Substitutions in a minibinder directed against a DUF4325 domain-containing protein

The target was a DUF4325 domain-containing protein from Xanthomonadaceae.

Target sequence: MHSGEEFREDVARALLQQYEHVVFDLSGAAGYSSGFLDEAFGGLVRYYKIEELRQRIEIVAEDDPGAVETAWARIKDADKEARH

Starting binder sequence: QEKRYYLTITLEFLGDDDDDEFVLLRIKAIEKNDDGKEETLNVTAEATEDEAFEILKILVKSEDPEDARIEIEEYMQSRSSIKYEPVTITVEN

Predicted structure:
């Protein structure tokens, strides 16, 4: 099982360096923990402004639209914490 | 070409078997070639989470869609646990 940090550092960051726009489709997200989502997506604010992330990534979960809202809330919270 | 254009990744949880989580991985990667046309690489595989992660690493390290296609197919052929469709590259006129 890969951690959210490993996914962020080894996959998500590299994809954002290679692609102008990335869609993460997490259908079946019941198998992914909130801790994974916090590390995978919330941690991206270390490298990208939140406004850039809104333009360059899309998160989709057809079976759980609330998870998409939660992922973005985690990103916003991480941005606030990084700023104090 | 400095950046690829558009990427969709689907990771759908399929269930556990022993200590491994199985996922449906779908990749649709779109970039413009030297002629300015769009090339789309398509990958569809049922694999363990670890195997899906390795496929994504191959995609990230590749320099063009044909190299990615070859390397991803070779990886998937080496793994008895992966069920997959032929990797395709389509070109839009």
């Amino acid at each position: 099982m890969h951690s959210g940090e490993e996914f962020r550092e080894d996959v998500a960051r590299a994809l954002l360096q290679q692609y102008e726009h990335v869609v993460f489709d997490l259908s079946g997200a019941a198998g992914y923990s909130s801790g994974f989502l916090d590390e995978a997506f919330g941690g991206l604010v270390r490298y990208y402004k939140i406004e850039e992330l809104r333009q360059r990534i899309e998160i989709v979960a057809e079976d759980d639209p609330g998870a998409v809202e939660t992922a973005w809330a985690r990103i916003k919270d991480a941005d606030k914490e990084a700023r104090h | 070409q400095e950046k690829r254009y558009y990427l969709t990744i689907t990771l759908e949880f399929l269930g556990d078997d022993d200590d491994d989580e199985f996922v449906l991985l779908r990749i649709k990667a779109i970039e413009k070639n030297d002629d300015g046309k769009e090339e789309t690489l398509n990958v569809t595989a049922e694999a363990t989470e670890d195997e899906a992660f390795e496929i994504l690493k191959i995609l990230v390290k590749s320099e063009d869609p044909e190299d990615a296609r070859i390397e991803i197919e070779e990886y998937m052929q080496s793994r008895s646990s992966i069920k997959y469709e032929p990797v395709t590259i389509t070109v839009e006129n």

All structures and binding changes described here were computed predictions for each variant, and none was measured.

In trial 1, L7E likely made the binder looser than the starting design. L7, in the binder's first strand, had rested against target L15 and Y19 and formed backbone hydrogen bonds with H21 and V23. Glutamate lost the L15 contact and the bond to H21, suggesting that a charge was poorly suited to this hydrophobic patch.

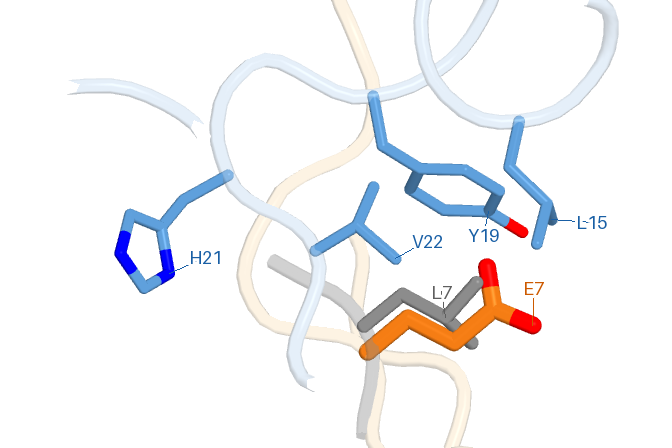
L7E is shown with the old side chain in gray, the new one in orange and target residues L15, Y19, H21 and V22 in blue. The close-ups each come from a single predicted structure, whose polar contacts are dashed; the text follows the consensus of the predictions, so the two can differ.

In trial 2, E12M left the binder predicted to stick just as before. Farther along the strand, glutamate had grazed target S27, whereas methionine lay against G28. This loop contact apparently added little, and the starting design remained the incumbent, the best design so far.

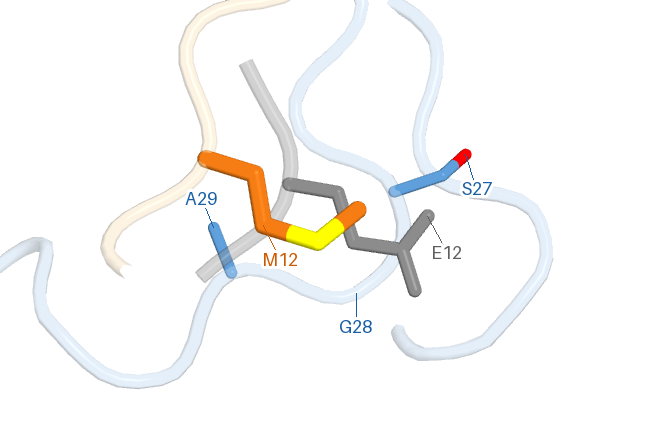
E12M is shown beside target S27, G28 and A29.

Carrying F53Y, the binder of trial 3 was improved in predicted binding and became the incumbent. In the binder's first helix, phenylalanine had touched target H2, E6, F7, D10 and V11, and tyrosine retained all but E6. A ring bearing a hydroxyl may suit this partly polar surface, although no new hydrogen bond appeared to explain the gain.

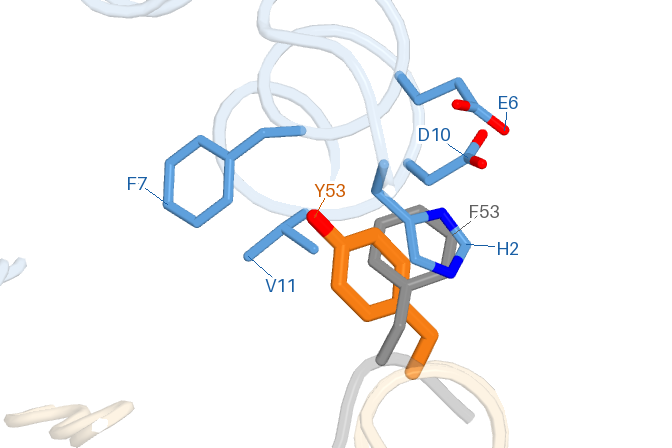
F53Y is shown among target H2, E6, F7, D10 and V11.

With E49L introduced in trial 4, the target was expected to find the binder a looser partner than the incumbent. E49, a helical turn from Y53, had contacted target M1 and H2. Leucine reached only H2, which binder Y53 no longer touched. An acidic side chain may better complement the target's amino terminus.

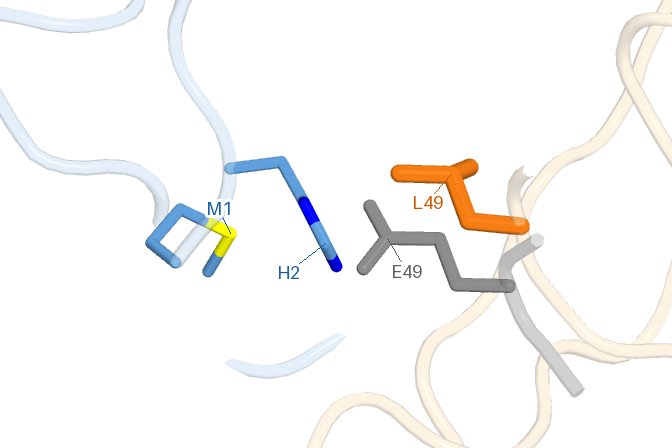
E49L is shown beside target M1 and H2.

In trial 5, K3D likely made the binder neither tighter nor looser, and the incumbent stood. Lysine, in the loop before the first strand, had only brushed target E20, and aspartate made no lasting contact. Charge at this peripheral position seemed to matter little.

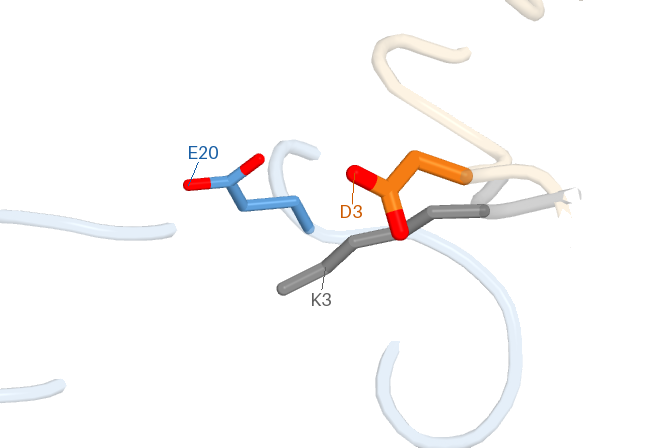
K3D is shown near target E20.

In trial 6, L7Q and T8M were predicted to make the binder stick much less tightly. Glutamine touched target V23 but lost leucine's contacts with L15 and Y19 and its backbone bonds. Position 8 exchanged contact with V23 for a backbone bond to D25. The strand had apparently slipped along the target, perhaps because position 7 was again polar, though either substitution could have contributed.

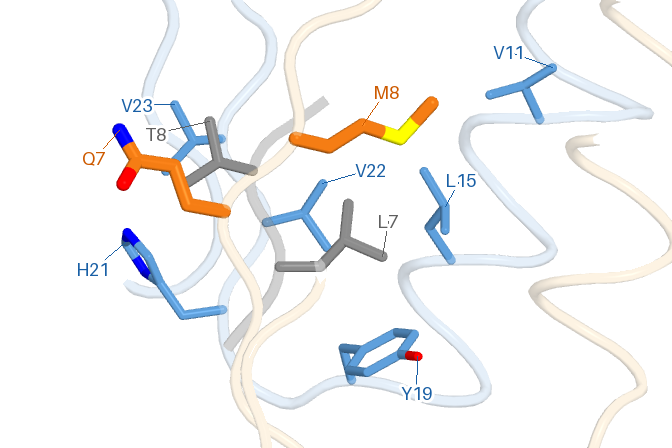
L7Q and T8M are shown with target V11, L15, Y19, H21, V22 and V23.

Carrying E49N, the binder of trial 7 was impaired in predicted binding. Like leucine, asparagine kept target H2 and lost M1, while binder Y53 lost target D10. Since both a hydrophobic and a polar replacement fared worse, glutamate's reach or charge probably mattered more than polarity alone.

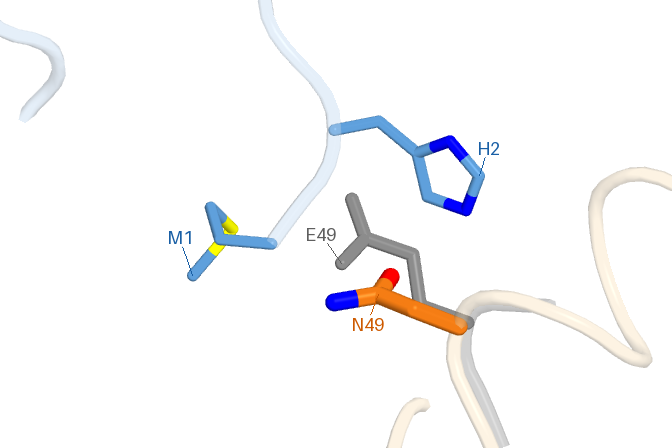
E49N is shown beside target M1 and H2.

With L11I, D50G and S62E in trial 8, the target was expected to find the binder a looser partner. Strand residue 11 lost its backbone hydrogen bond to target Y32, and glycine removed the bond from helix residue 50 to H2. Loop residue 62 had no stable contact in either form. Either lost bond could have explained the decline, as could glycine's tendency to destabilize helices.

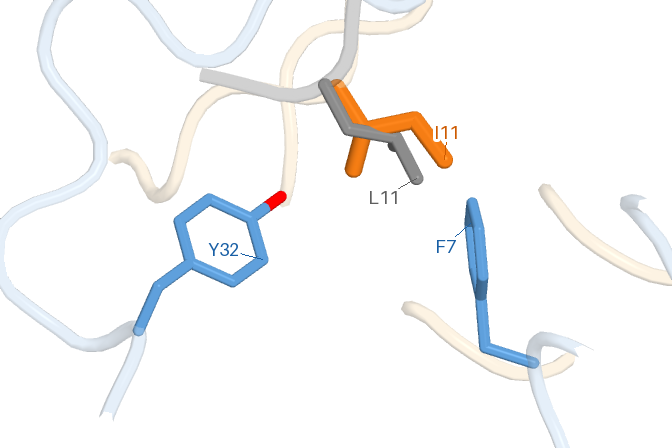
L11I is shown with target F7 and Y32.

In trial 9, I9T, E12S and L59R likely made the binder far looser. At strand position 9, threonine preserved the backbone bonds to target V23 and D25 but lost isoleucine's contacts with L15 and F24. S12 traded contact with target G28 for A29 and a bond to the S27 backbone, while helix residue 59 still only skimmed Y19. Binder R4, Y5 and L11 also lost backbone bonds. Reduced hydrophobic burial at position 9 was a plausible, though unisolated, cause.

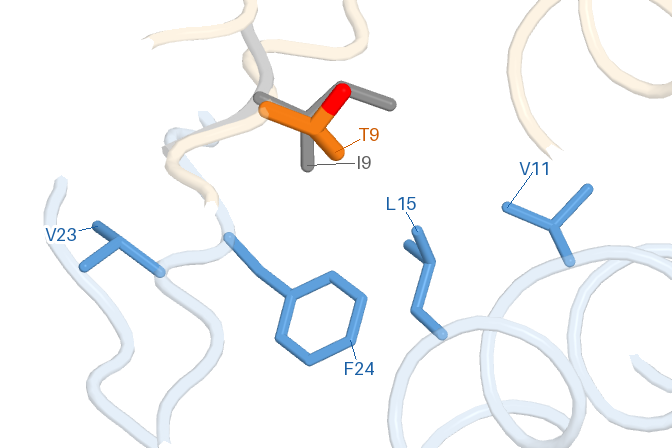
I9T is shown with target V11, L15, V23 and F24.

In trial 10, R4K, L7Y and F13L were predicted to make the binder stick much less tightly. Loop residue R4 had hydrogen-bonded to target Q18 and the E20 backbone and lain against Y19, whereas lysine made only glancing contacts. L13, in the strand, lost phenylalanine's contact with target Y32. Y7 kept leucine's interactions, so the visible damage lay at the strand's ends, although the larger ring may have contributed.

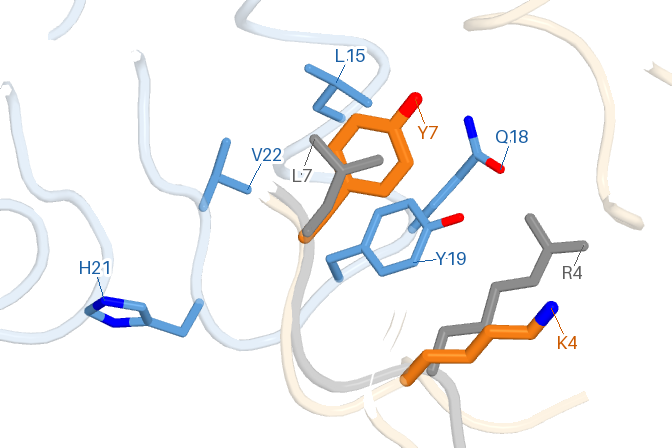
L7Y and R4K are shown with target L15, Q18, Y19, H21 and V22.

Carrying Y6S, L7V and V60A, the binder of trial 11 was improved in predicted binding and became the incumbent. Valine kept the interactions of position 7 and added target V22, while serine largely gave up the neighboring tyrosine's contacts with H21 and V23. In the helix, A60 still touched target A14 and now met Q18 through a backbone hydrogen bond. Binder Y5 gained a backbone bond to target E20. Smaller side chains may have let strand and helix settle closer, but no substitution could be credited alone.

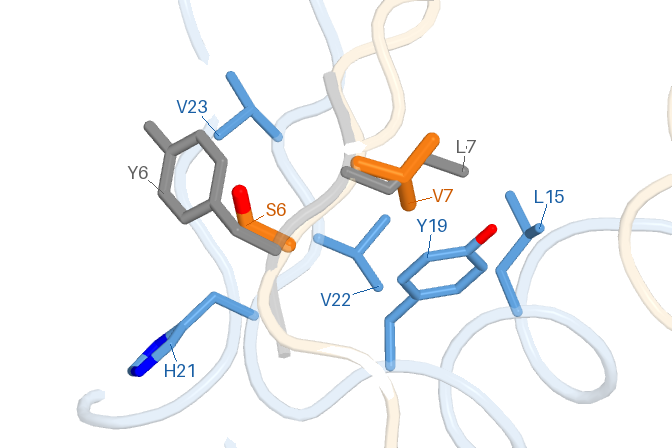
L7V and Y6S are shown with target L15, Y19, H21, V22 and V23.

With R4L, Y5R and T10I in trial 12, the target was expected to find the binder a looser partner than the new incumbent. Leucine lost R4's hydrogen bonds to target Y19 and E20. R5 kept its backbone pairing and reached target Q18 and Y19, while I10 touched D25 as threonine had. As in trial 10, removing R4 accompanied a decline, suggesting that it helped secure the start of the strand.

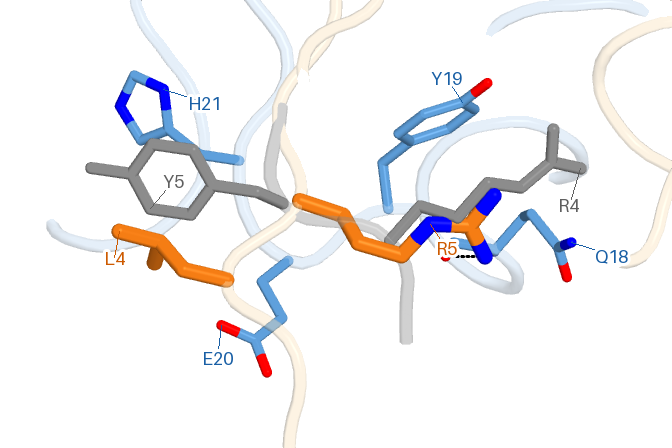
Y5R and R4L are shown with target Q18, Y19, E20 and H21.

In trial 13, L56N and L59F likely made the binder looser. Both lay in the helix, where asparagine still touched target V11 and phenylalanine pressed more fully against L15 and Y19 than leucine had. Binder I9, however, lost target F7 and F24. The ring may have crowded the strand, or the polar amide may have been a poor match for V11.

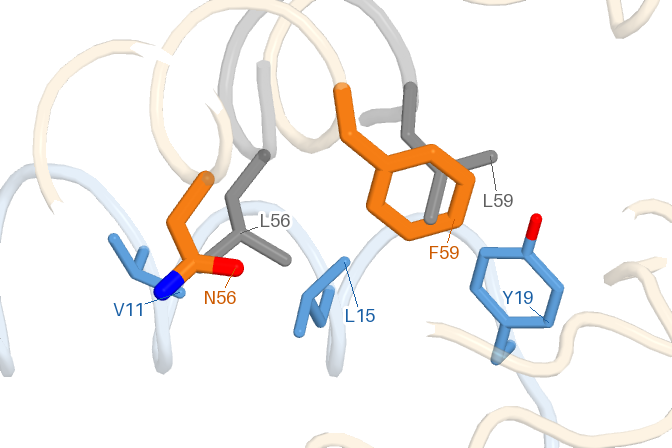
L59F and L56N are shown with target V11, L15 and Y19.

In trial 14, S6D, E12D and D50P were predicted to make the binder stick less tightly. D6 gained a hydrogen bond to target H21, and D12 retained contact with G28. Proline still touched target H2 but lost aspartate's bond to it, and may have distorted the helix. Binder V7 also lost target L15, and binder K57 its salt bridge to D10. Together these losses perhaps outweighed the new bond.

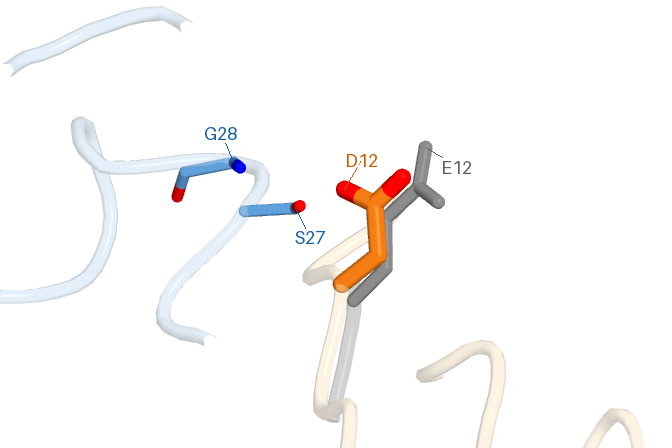
E12D is shown beside target S27 and G28.

Carrying Y5N and F13Q, the binder of trial 15 was improved in predicted binding and became the incumbent. N5 gave up side-chain contact with target H21 but kept the backbone bonds to E20 and H21. Where phenylalanine had only grazed target G28 and A30, Q13 hydrogen-bonded to the backbone of both. A polar residue plausibly suited this loop and fastened the strand's far end, although the two substitutions were not tried separately.

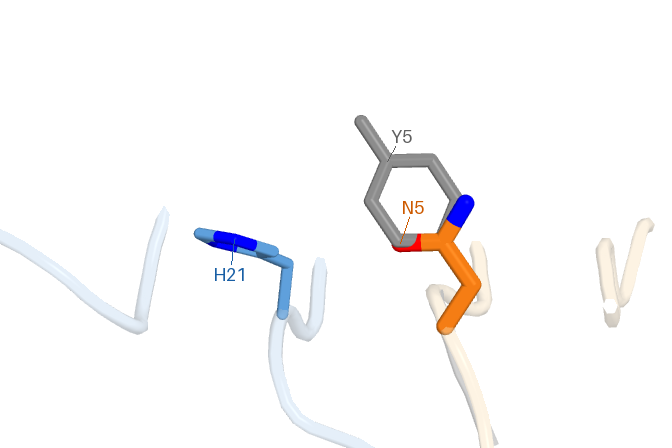
Y5N is shown beside target H21.

With V7L, E49L and Y53F in trial 16, the target was expected to find the binder a much looser partner. L7 kept valine's contacts, but L49 lost target H2, and F53 retained only F7, losing H2, E6 and V11. Binder I9 also lost target L15 and F24. The helix appeared to have loosened its hold, consistent with the single substitutions of trials 3 and 4.

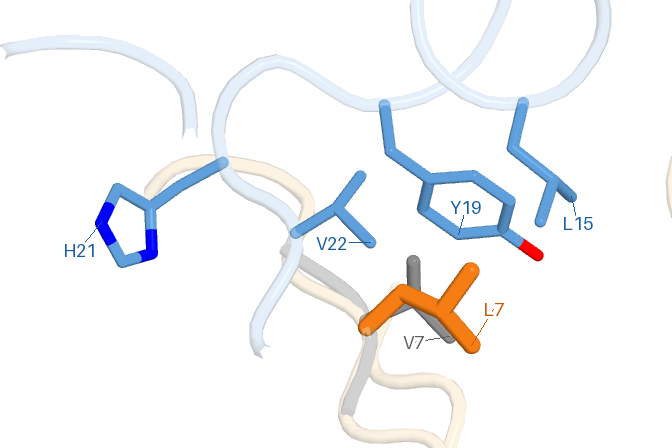
V7L is shown with target L15, Y19, H21 and V22.

The best design overall was that of trial 15, which carried Y5N, Y6S, L7V, F13Q, F53Y and V60A. It was predicted to bind far better than the starting design, with a confidently modelled interface.

Final binder sequence: QEKRNSVTITLEQLGDDDDDEFVLLRIKAIEKNDDGKEETLNVTAEATEDEAYEILKILAKSEDPEDARIEIEEYMQSRSSIKYEPVTITVEN

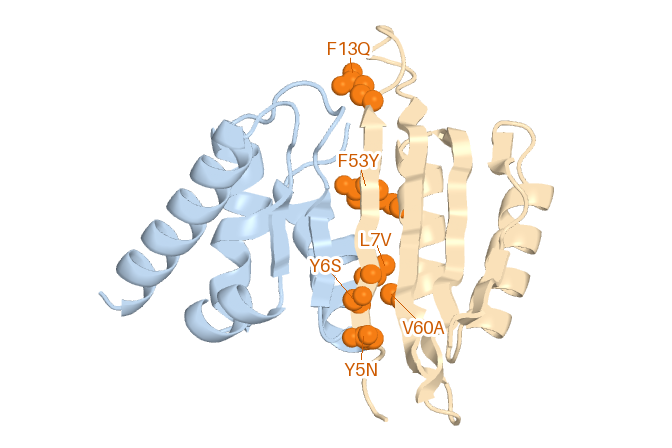
The final complex is shown with the target in pale blue, the binder in pale orange and the side chains that differ from the start as orange spheres.

The predictions favored a binder strand paired with the target backbone from E20 to D25, with hydrophobic side chains, valine at position 7 and isoleucine at 9, covering target L15, Y19, V22 and F24. Arginine at binder position 4 and glutamine at 13 supplied hydrogen bonds at either end, while positions 5 and 6 needed no aromatic ring. On the binder's helix, the predictions favored E49 and D50 beside target H2, and tyrosine at 53 across H2, E6, F7 and V11. The best design also placed leucines at 56 and 59 against target V11 and Y19, and alanine at 60 against A14.

The clearest changes to avoid, each tried alone, were an acidic residue at binder position 7 and leucine or asparagine at 49. Evidence from combined substitutions also argued against polar residues at 7, 9 or 56, replacement of R4, and glycine or proline at 50.